User: Which surface of the target, a PaaI family thioesterase from Bacillales, does this 67-residue minibinder cover?

Target sequence: MKTDTDYLDWLKDHFESSPYWKTLGISFHSLEKGDVCVKLVVTEKVKNINNTLHGGAIVSLLDVAISSTLRSLQPELVTTVSLTTNFINPAKLGKTVYATANVVSSKSRIQYVESEVLDEDGLIIANAVGVFSLIKKKD

Starting binder sequence: SDDEEDEEELKRAYEQGKRFFKQIVGEDDEDLEEDLEELWKAMKLQAKLQKRWEREAARNRGGGAFQ

The two are predicted to dock like this:
């Protein structure tokens, strides 16, 4: 439907224009309802002292993959309750990394979501599971 | 025992998550009860997976990104 397409167009601009996404260099690789991929280039701004992607940037990418996936499914605001990250391989300076998320349970405002980061060759960099909350707007 | 320590750790994590969740949603009792049931289930699954990852990380010494 055109309504879903209009929302996703708005969502793309909404997230990509945010100061945090701009600071880290995060953008959408693809954005469809429930099927989201975000990307980040390992630049000097996001590297650690060993010239690999900073662990904090990896966590950020995992988190935004989850939140943008949830926001693609419904309009409610999303807040992280808990995020557990498992670091597997480093991502070297100059590489592009991609994050996706898979909603495992969504029976209430509590969302249990998996996420992973891969490099451009498909090597797994990190994965995570998170407990997220949808926030209803109340007046 | 280790099982008892794991259960106590899970309960503490749940209570912390519950306090945080209540701060952000501010919902009535009916909605909150259902959400808290799902929070407990989600945090239990998360804890189980974290234990698996800790075992896997112990086998894969020398790899991974961190900071």
């Amino acid at each position: 439907m055109k309504t879903d397409t209009d929302y996703l167009d708005w969502l793309k601009d909404h997230f990509e224009s945010s100061p945090y996404w701009k600071t880290l260099g995060i953008s959408f690789h693809s954005l469809e309802k429930g099927d989201v991929c975000v990307k980040l280039v390992v630049t000097e701004k996001v590297k650690n002292i060993n010239n690999t992607l900073h662990g904090g940037a990896i966590v950020s990418l995992l988190d935004v993959a989850i939140s943008s996936t949830l926001r693609s499914l419904q309009p409610e605001l999303v807040t992280t309750v808990s995020l557990t990250t498992n670091f597997i391989n480093p991502a070297k300076l100059g590489k592009t990394v991609y994050a996706t998320a898979n909603v495992v349970s969504s029976k209430s405002r509590i969302q249990y979501v998996e996420s992973e980061v891969l490099d451009e060759d498909g090597l797994i960099i990190a994965n995570a599971v998170g407990v997220f909350s949808l926030i209803k707007k109340k007046d | 025992s280790d099982d008892e320590e794991d259960e106590e750790e899970l309960k503490r994590a749940y209570e912390q998550g519950k306090r945080f969740f209540k701060q952000i949603v501010g919902e009535d009792d009916e909605d909150l009860e259902e959400d808290l049931e799902e929070l407990w289930k989600a945090m239990k699954l998360q804890a189980k997976l974290q234990k698996r990852w800790e075992r896997e990380a112990a086998r894969n010494r020398g790899g991974g990104a961190f900071q």

Expert: It covers a set of strands and the loop containing the target's Ser108 and Arg109. The binder's first helix lies against target residues Thr79, Val81 and Ile110, while its second runs from that loop across Tyr112 and Val129 to Thr84 and Asn86. Every structure and binding outcome here is a computational prediction, not a measurement.

User: Does I24Q improve the fit to the target?

Expert: No, predicted binding is about the same. Ile24, in the binder's first helix, rests on the target's Thr79. Glutamine keeps that contact and reaches the target's Ile135, so the site seems to tolerate a polar side chain. The starting design remains the running best.

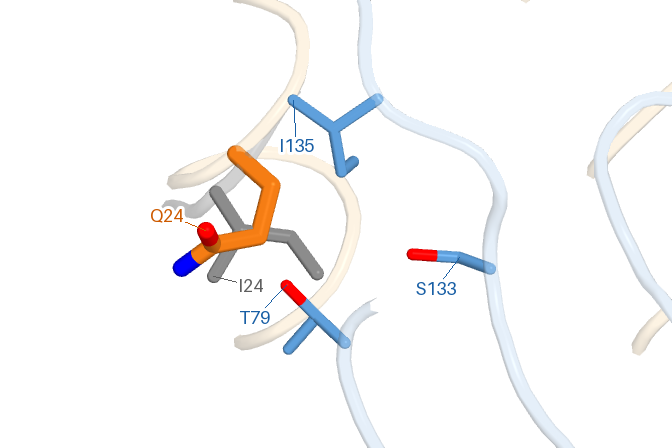
Close-up of I24Q near the target's Thr79, Ser133 and Ile135, with the old side chain gray, the new one orange and target residues blue. Dashes in these pictures mark polar contacts in a single prediction; the text follows the consensus of the predictions, so the two can differ.

User: What consequence does E37K+F66S have for binding?

Expert: Essentially none in the prediction. Position 37, in the second helix, has no lasting target contact with either charge. In the binder's tail, Phe66 only grazes the target's Asn48, and serine grazes Asn48 and Thr52. Neither swap is kept.

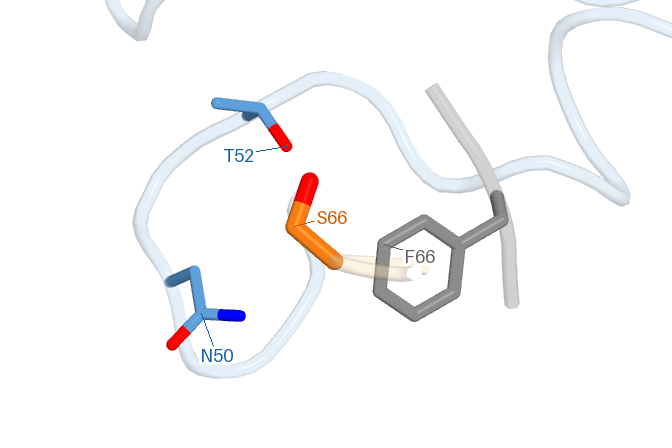
F66S near the target's Asn50 and Thr52, with the old binder overlaid on the new pose.

User: Does Q46N+Q67K make this a weaker binder?

Expert: Yes, it is predicted to be weaker. Gln46, in the second helix, hydrogen-bonds to the target's Ser82, Thr84 and Val129 backbone. The shorter asparagine keeps only the Thr84 bond. At the binder's end, Lys67 settles against the target's Phe87, replacing glancing contacts. Lost reach at 46 is a plausible cause, though the swaps aren't separated. Both are dropped.

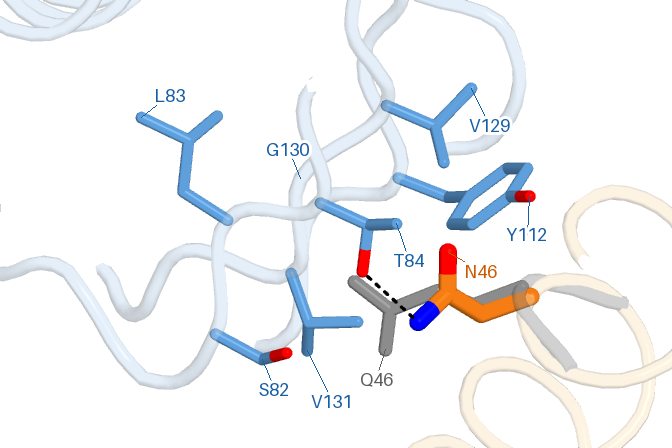
Q46N beside target residues including Ser82, Thr84 and Val129.

User: Suppose L45R+Q50K were introduced. What would happen?

Expert: Predicted binding improves, and this variant becomes the running best. In the second helix, Arg45 lies against the target's Tyr112 as leucine did, and Lys50 against its Thr84 as glutamine did. Both can pack with their hydrocarbon stems while exposing a charged tip, but the unchanged contacts don't explain the gain.

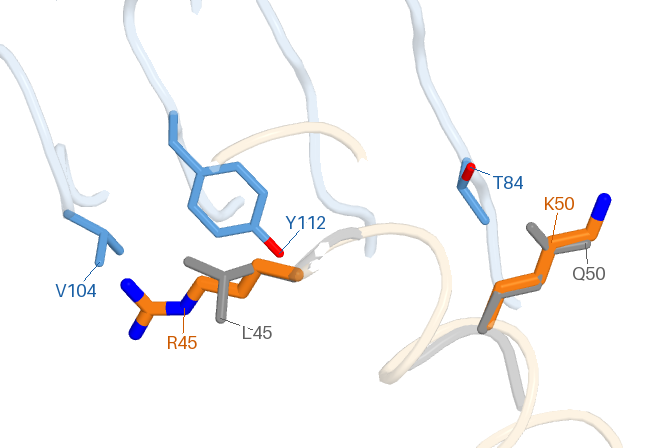
L45R+Q50K with the target's Thr84, Val104 and Tyr112.

User: What's the verdict on G17A+D35Y?

Expert: Very unfavourable: predicted binding is far weaker, with no reliable placement of the binder. In the second helix, Asp35 forms a salt bridge with the target's Arg109 and hydrogen-bonds to Ser108 and the Arg109 backbone. A bulky, neutral tyrosine is unlikely to reproduce that. Alanine might also crowd the first helix where Gly17 brushes the target's Val81. The pair is discarded.

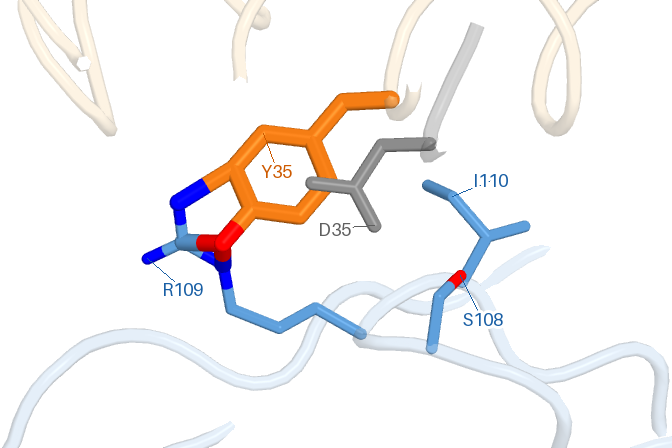
D35Y with the target's Ser108, Arg109 and Ile110.

User: Determine whether binding rises after A42P+K50H.

Expert: No, it falls sharply in the prediction, and the binding pose becomes uncertain. Ala42 nestles against the target's Tyr112 and Val131, and Lys50 leans on its Thr84. Proline lacks the backbone hydrogen a helix needs and may distort the second helix, though His50 could contribute too. The running best stands.

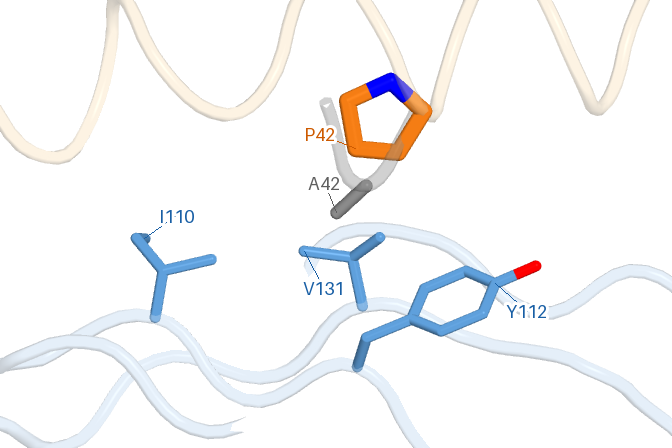
A42P with the target's Ile110, Tyr112 and Val131.

User: Does R45A+R52A make the surfaces more complementary?

Expert: No, computed binding barely changes. Alanine at 45 still touches the target's Tyr112, and position 52, further along the helix, has no stable contact either way. Neither arginine appears essential, but both stay in the running best.

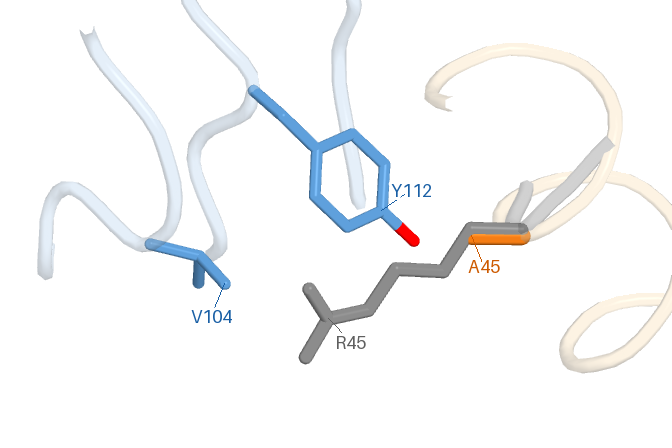
R45A with the target's Val104 and Tyr112.

User: What effect does E34R+D35T have?

Expert: Predicted binding becomes far weaker, and no dependable pose emerges. Threonine removes the charge that pairs Asp35 with the target's Arg109. Arginine replaces Glu34, which skims the target's Lys107, bringing positive charge toward an already positive loop. Both variants lacking Asp35 fare badly, which suggests it matters, although each carries another swap. Neither change is retained.

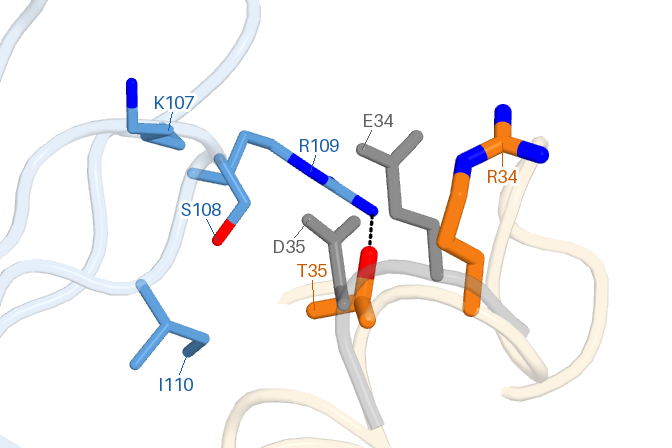
E34R+D35T beside the target's Lys107, Ser108, Arg109 and Ile110.

User: Would D29E weaken binding?

Expert: No, it is predicted to strengthen it, giving a new running best. Asp29, in the loop between the binder's helices, forms a salt bridge with the target's Arg109. Glutamate keeps the bridge and also packs against that arginine, while the binder's Val25 loses contact with it. The extra methylene probably lets the acid meet Arg109 more comfortably.

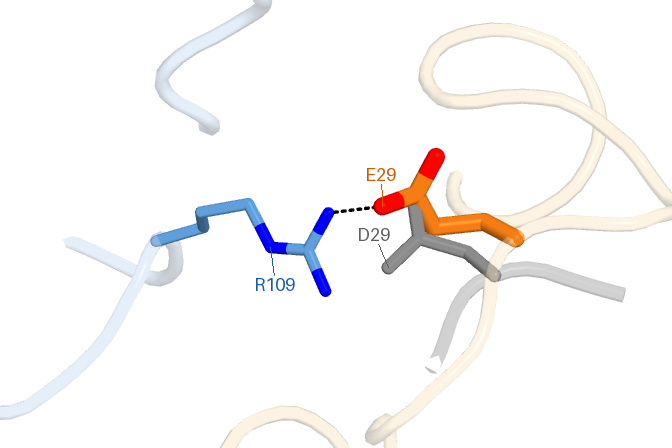
D29E with the target's Arg109.

User: What would happen with Q46E+L49V?

Expert: Binding would likely improve, and both swaps join the running best. Glu46 keeps the hydrogen bonds to the target's Ser82 and Thr84, trading the bond to Val129's backbone for one to Thr84's. Val49 rests on the target's Val129 as leucine did, and the binder's Trp53 gains contact with the target's Thr85. A smaller residue at 49 may let the helix settle better, but this variant alone can't assign credit.

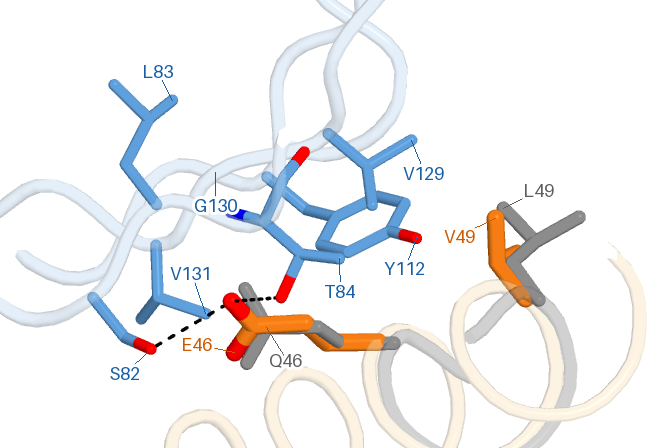
Q46E+L49V among target residues including Ser82, Thr84, Tyr112 and Val129.

User: How does W53H fare?

Expert: Unfavourably, with weaker predicted binding. Trp53, late in the second helix, spreads over the target's Thr84, Thr85 and Asn86 and across to Asn127, Ala128 and Val129. Histidine reaches only Asn86. Its smaller ring apparently cannot span these strands, so tryptophan stays.

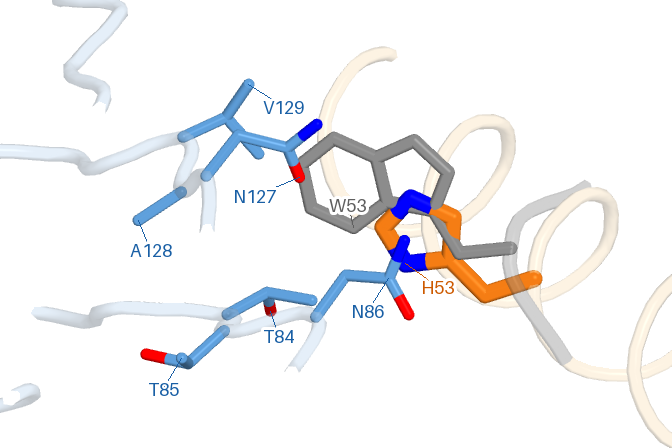
W53H over the target's Thr84 to Asn86 and Asn127 to Val129.

User: Does binding rise after L39Y+V49N?

Expert: No, the prediction shows a large drop. In the second helix, Leu39 sits on the target's Ile110, and tyrosine extends to Val81 and Val131 too. Asn49 still meets the target's Val129 and adds a hydrogen bond to Tyr112. However, the binder's Phe20 leaves the target's Thr79, and Trp53 leaves Thr85. Bulk at 39 or polarity at 49 may unsettle the fit despite the new contacts. Both are rejected.

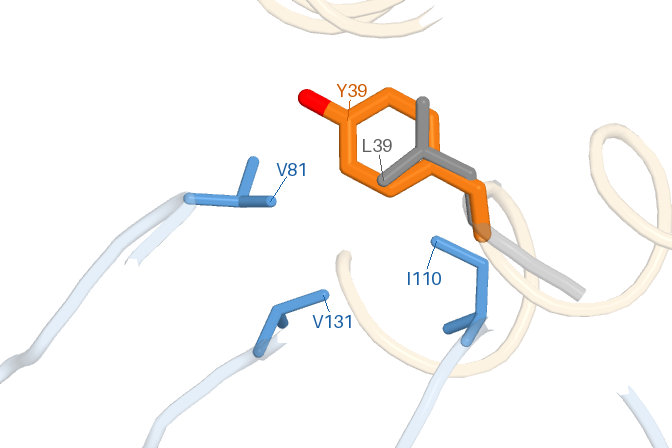
L39Y with the target's Val81, Ile110 and Val131.

User: Does A42M give a better fit?

Expert: No, predicted binding worsens. Methionine adds the target's Ile110 to alanine's contacts with Tyr112 and Val131. Although the binder's Val25 and Glu46 also gain contacts, its Asp35 loses the hydrogen bonds to the target's Ser108 and Arg109 backbone, and Glu34 slips off Ser108. The larger side chain seems to lever the helix away from that loop. Ala42 stays.

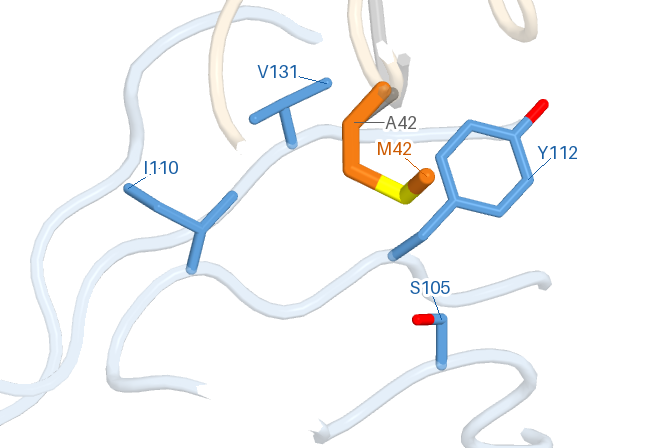
A42M with the target's Ser105, Ile110, Tyr112 and Val131.

User: What does L32R do to binding?

Expert: It becomes weaker in the prediction. Leu32, early in the second helix, makes only light contact with the target's Arg109. Arginine puts another positive charge beside that residue, and repulsion is the likely cost. Leucine is retained.

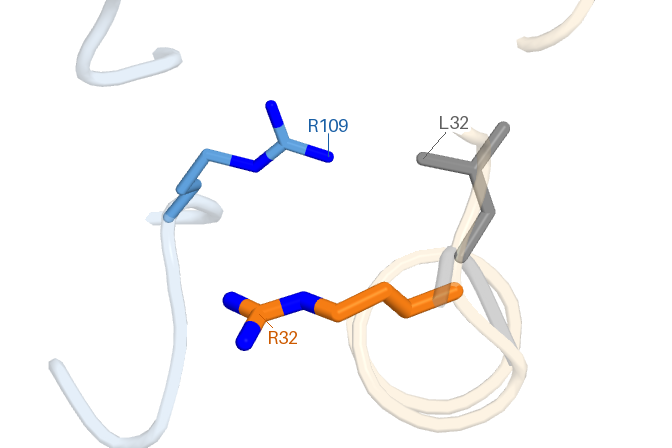
L32R with the target's Arg109.

User: Is the binder weaker with E46Q?

Expert: Not weaker, just about equivalent in the prediction. Glutamine keeps the hydrogen bonds to the target's Ser82 and Thr84, and bonds to the backbone at Ser82 and Val129 instead of Thr84. Reach and hydrogen bonding seem to matter more here than charge. Since this reversal costs little, L49V probably accounts for the earlier paired gain. The running best keeps Glu46.

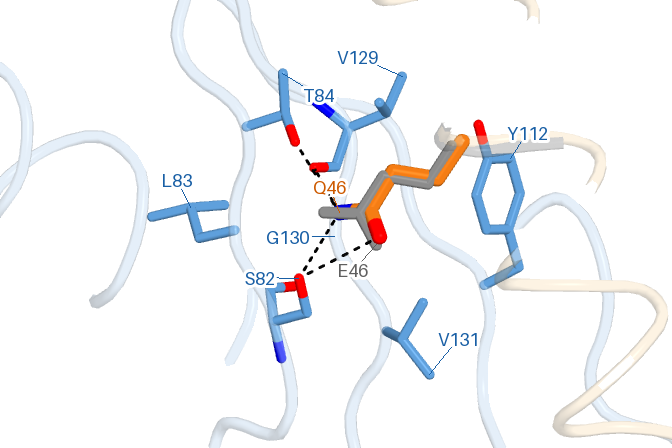
E46Q near target residues including Ser82, Thr84 and Val129.

User: Suppose the binder carried W53Q+F66I. What then?

Expert: Binding would probably weaken. Like histidine, Gln53 touches only the target's Asn86, giving up tryptophan's broad coverage. Phe66 lies against the target's Phe87 in the running best, whereas isoleucine finds no lasting partner. The resemblance to W53H points toward position 53, without excluding the tail. Neither swap goes forward.

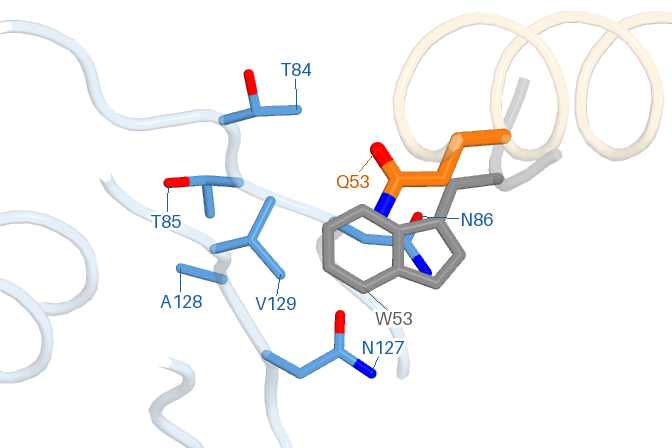
W53Q over the target's Thr84 to Asn86 and Asn127 to Val129.

User: What's the verdict on E46Q+G63S?

Expert: Neutral, with predicted binding much the same. Gln46 again hydrogen-bonds to the target's Ser82, Thr84 and Val129 backbone. In the tail, serine loses Gly63's faint contact with the target's Ile88, apparently at little cost. The running best is unchanged.

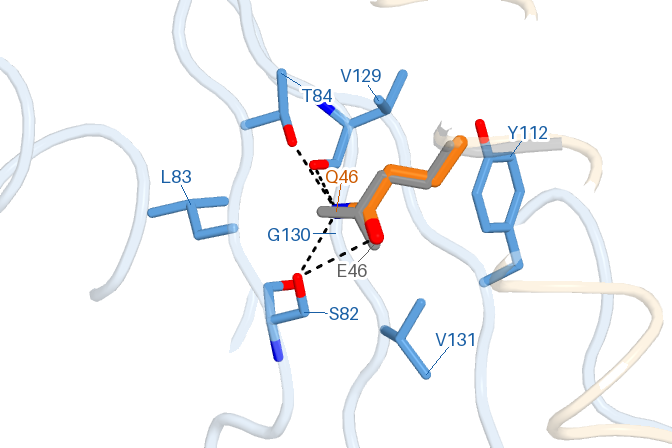
E46Q with target neighbours including Ser82, Thr84 and Val129.

User: Determine whether A65E+F66L raises binding.

Expert: No, predicted binding stays about flat. Tail position 65 has no persistent target contact as alanine or glutamate. Leu66 gives up phenylalanine's contact with the target's Phe87, which therefore seems dispensable. The swaps are not adopted.

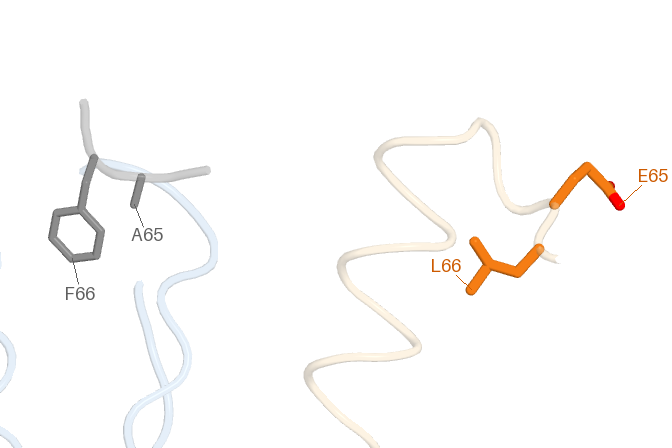
A65E+F66L with the old binder overlaid on the new pose and no target residue near enough to draw.

User: Does F21M+A42F improve complementarity?

Expert: No, computed binding worsens. Phe21, in the first helix, touches the target's Ile110 and Ser133, while methionine keeps only Ile110. Phe42 adds the target's Ser106, Ile110 and Gln111 to alanine's contacts, but the binder's Asp35 again loses its loop hydrogen bonds, and Phe20 leaves the target's Thr79. This echoes A42M and suggests crowding at 42, though Met21 may share the cost. Both are dropped.

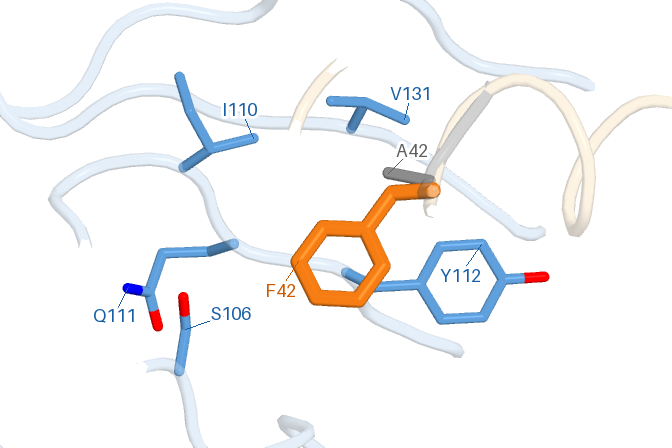
A42F with the target's Ser106, Ile110, Gln111, Tyr112 and Val131.

User: Which design is best overall?

Expert: The one carrying D29E+L45R+Q46E+L49V+Q50K. It is predicted to bind far better than the start, with a confidently modelled interface.

Final binder sequence: SDDEEDEEELKRAYEQGKRFFKQIVGEDEEDLEEDLEELWKAMKREAKVKKRWEREAARNRGGGAFQ

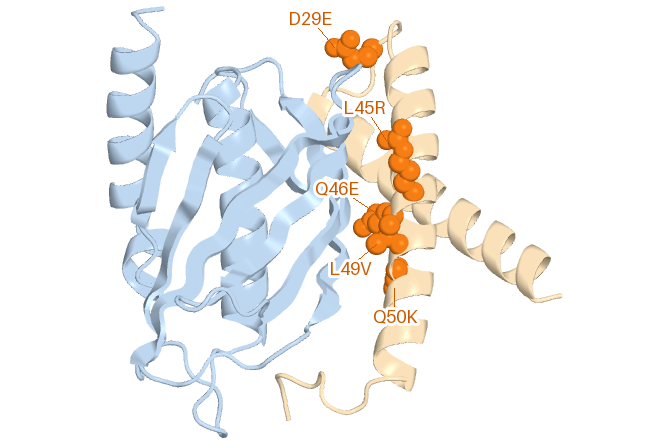
The final complex, with the target pale blue, the binder pale orange and side chains that differ from the start as orange spheres.

User: What does this target want from a binder?

Expert: At the target's Ser108 and Arg109 loop, the predictions favour acidic partners: glutamate at binder position 29 and, judging from paired swaps, aspartate at 35. Across the strands, they favour small alanine at 42, a long hydrogen-bonding glutamate or glutamine at 46 for the target's Ser82 and Thr84, compact valine at 49, and a broad tryptophan at 53.

The binder's Phe20, Phe21 and Leu39 supply hydrophobic packing around the target's Val81 and Ile110, though their individual worth is untested. Arg45 and Lys50 help as a pair in the models, while positions 24, 37, 52 and the tail appear tolerant.

The predictions argue against positive charge beside the target's Arg109, bulk or proline at binder position 42, and smaller side chains at 53 or, less certainly, 46. Extra contacts are not favoured when they come at the expense of Asp35's hydrogen bonds to the target's loop.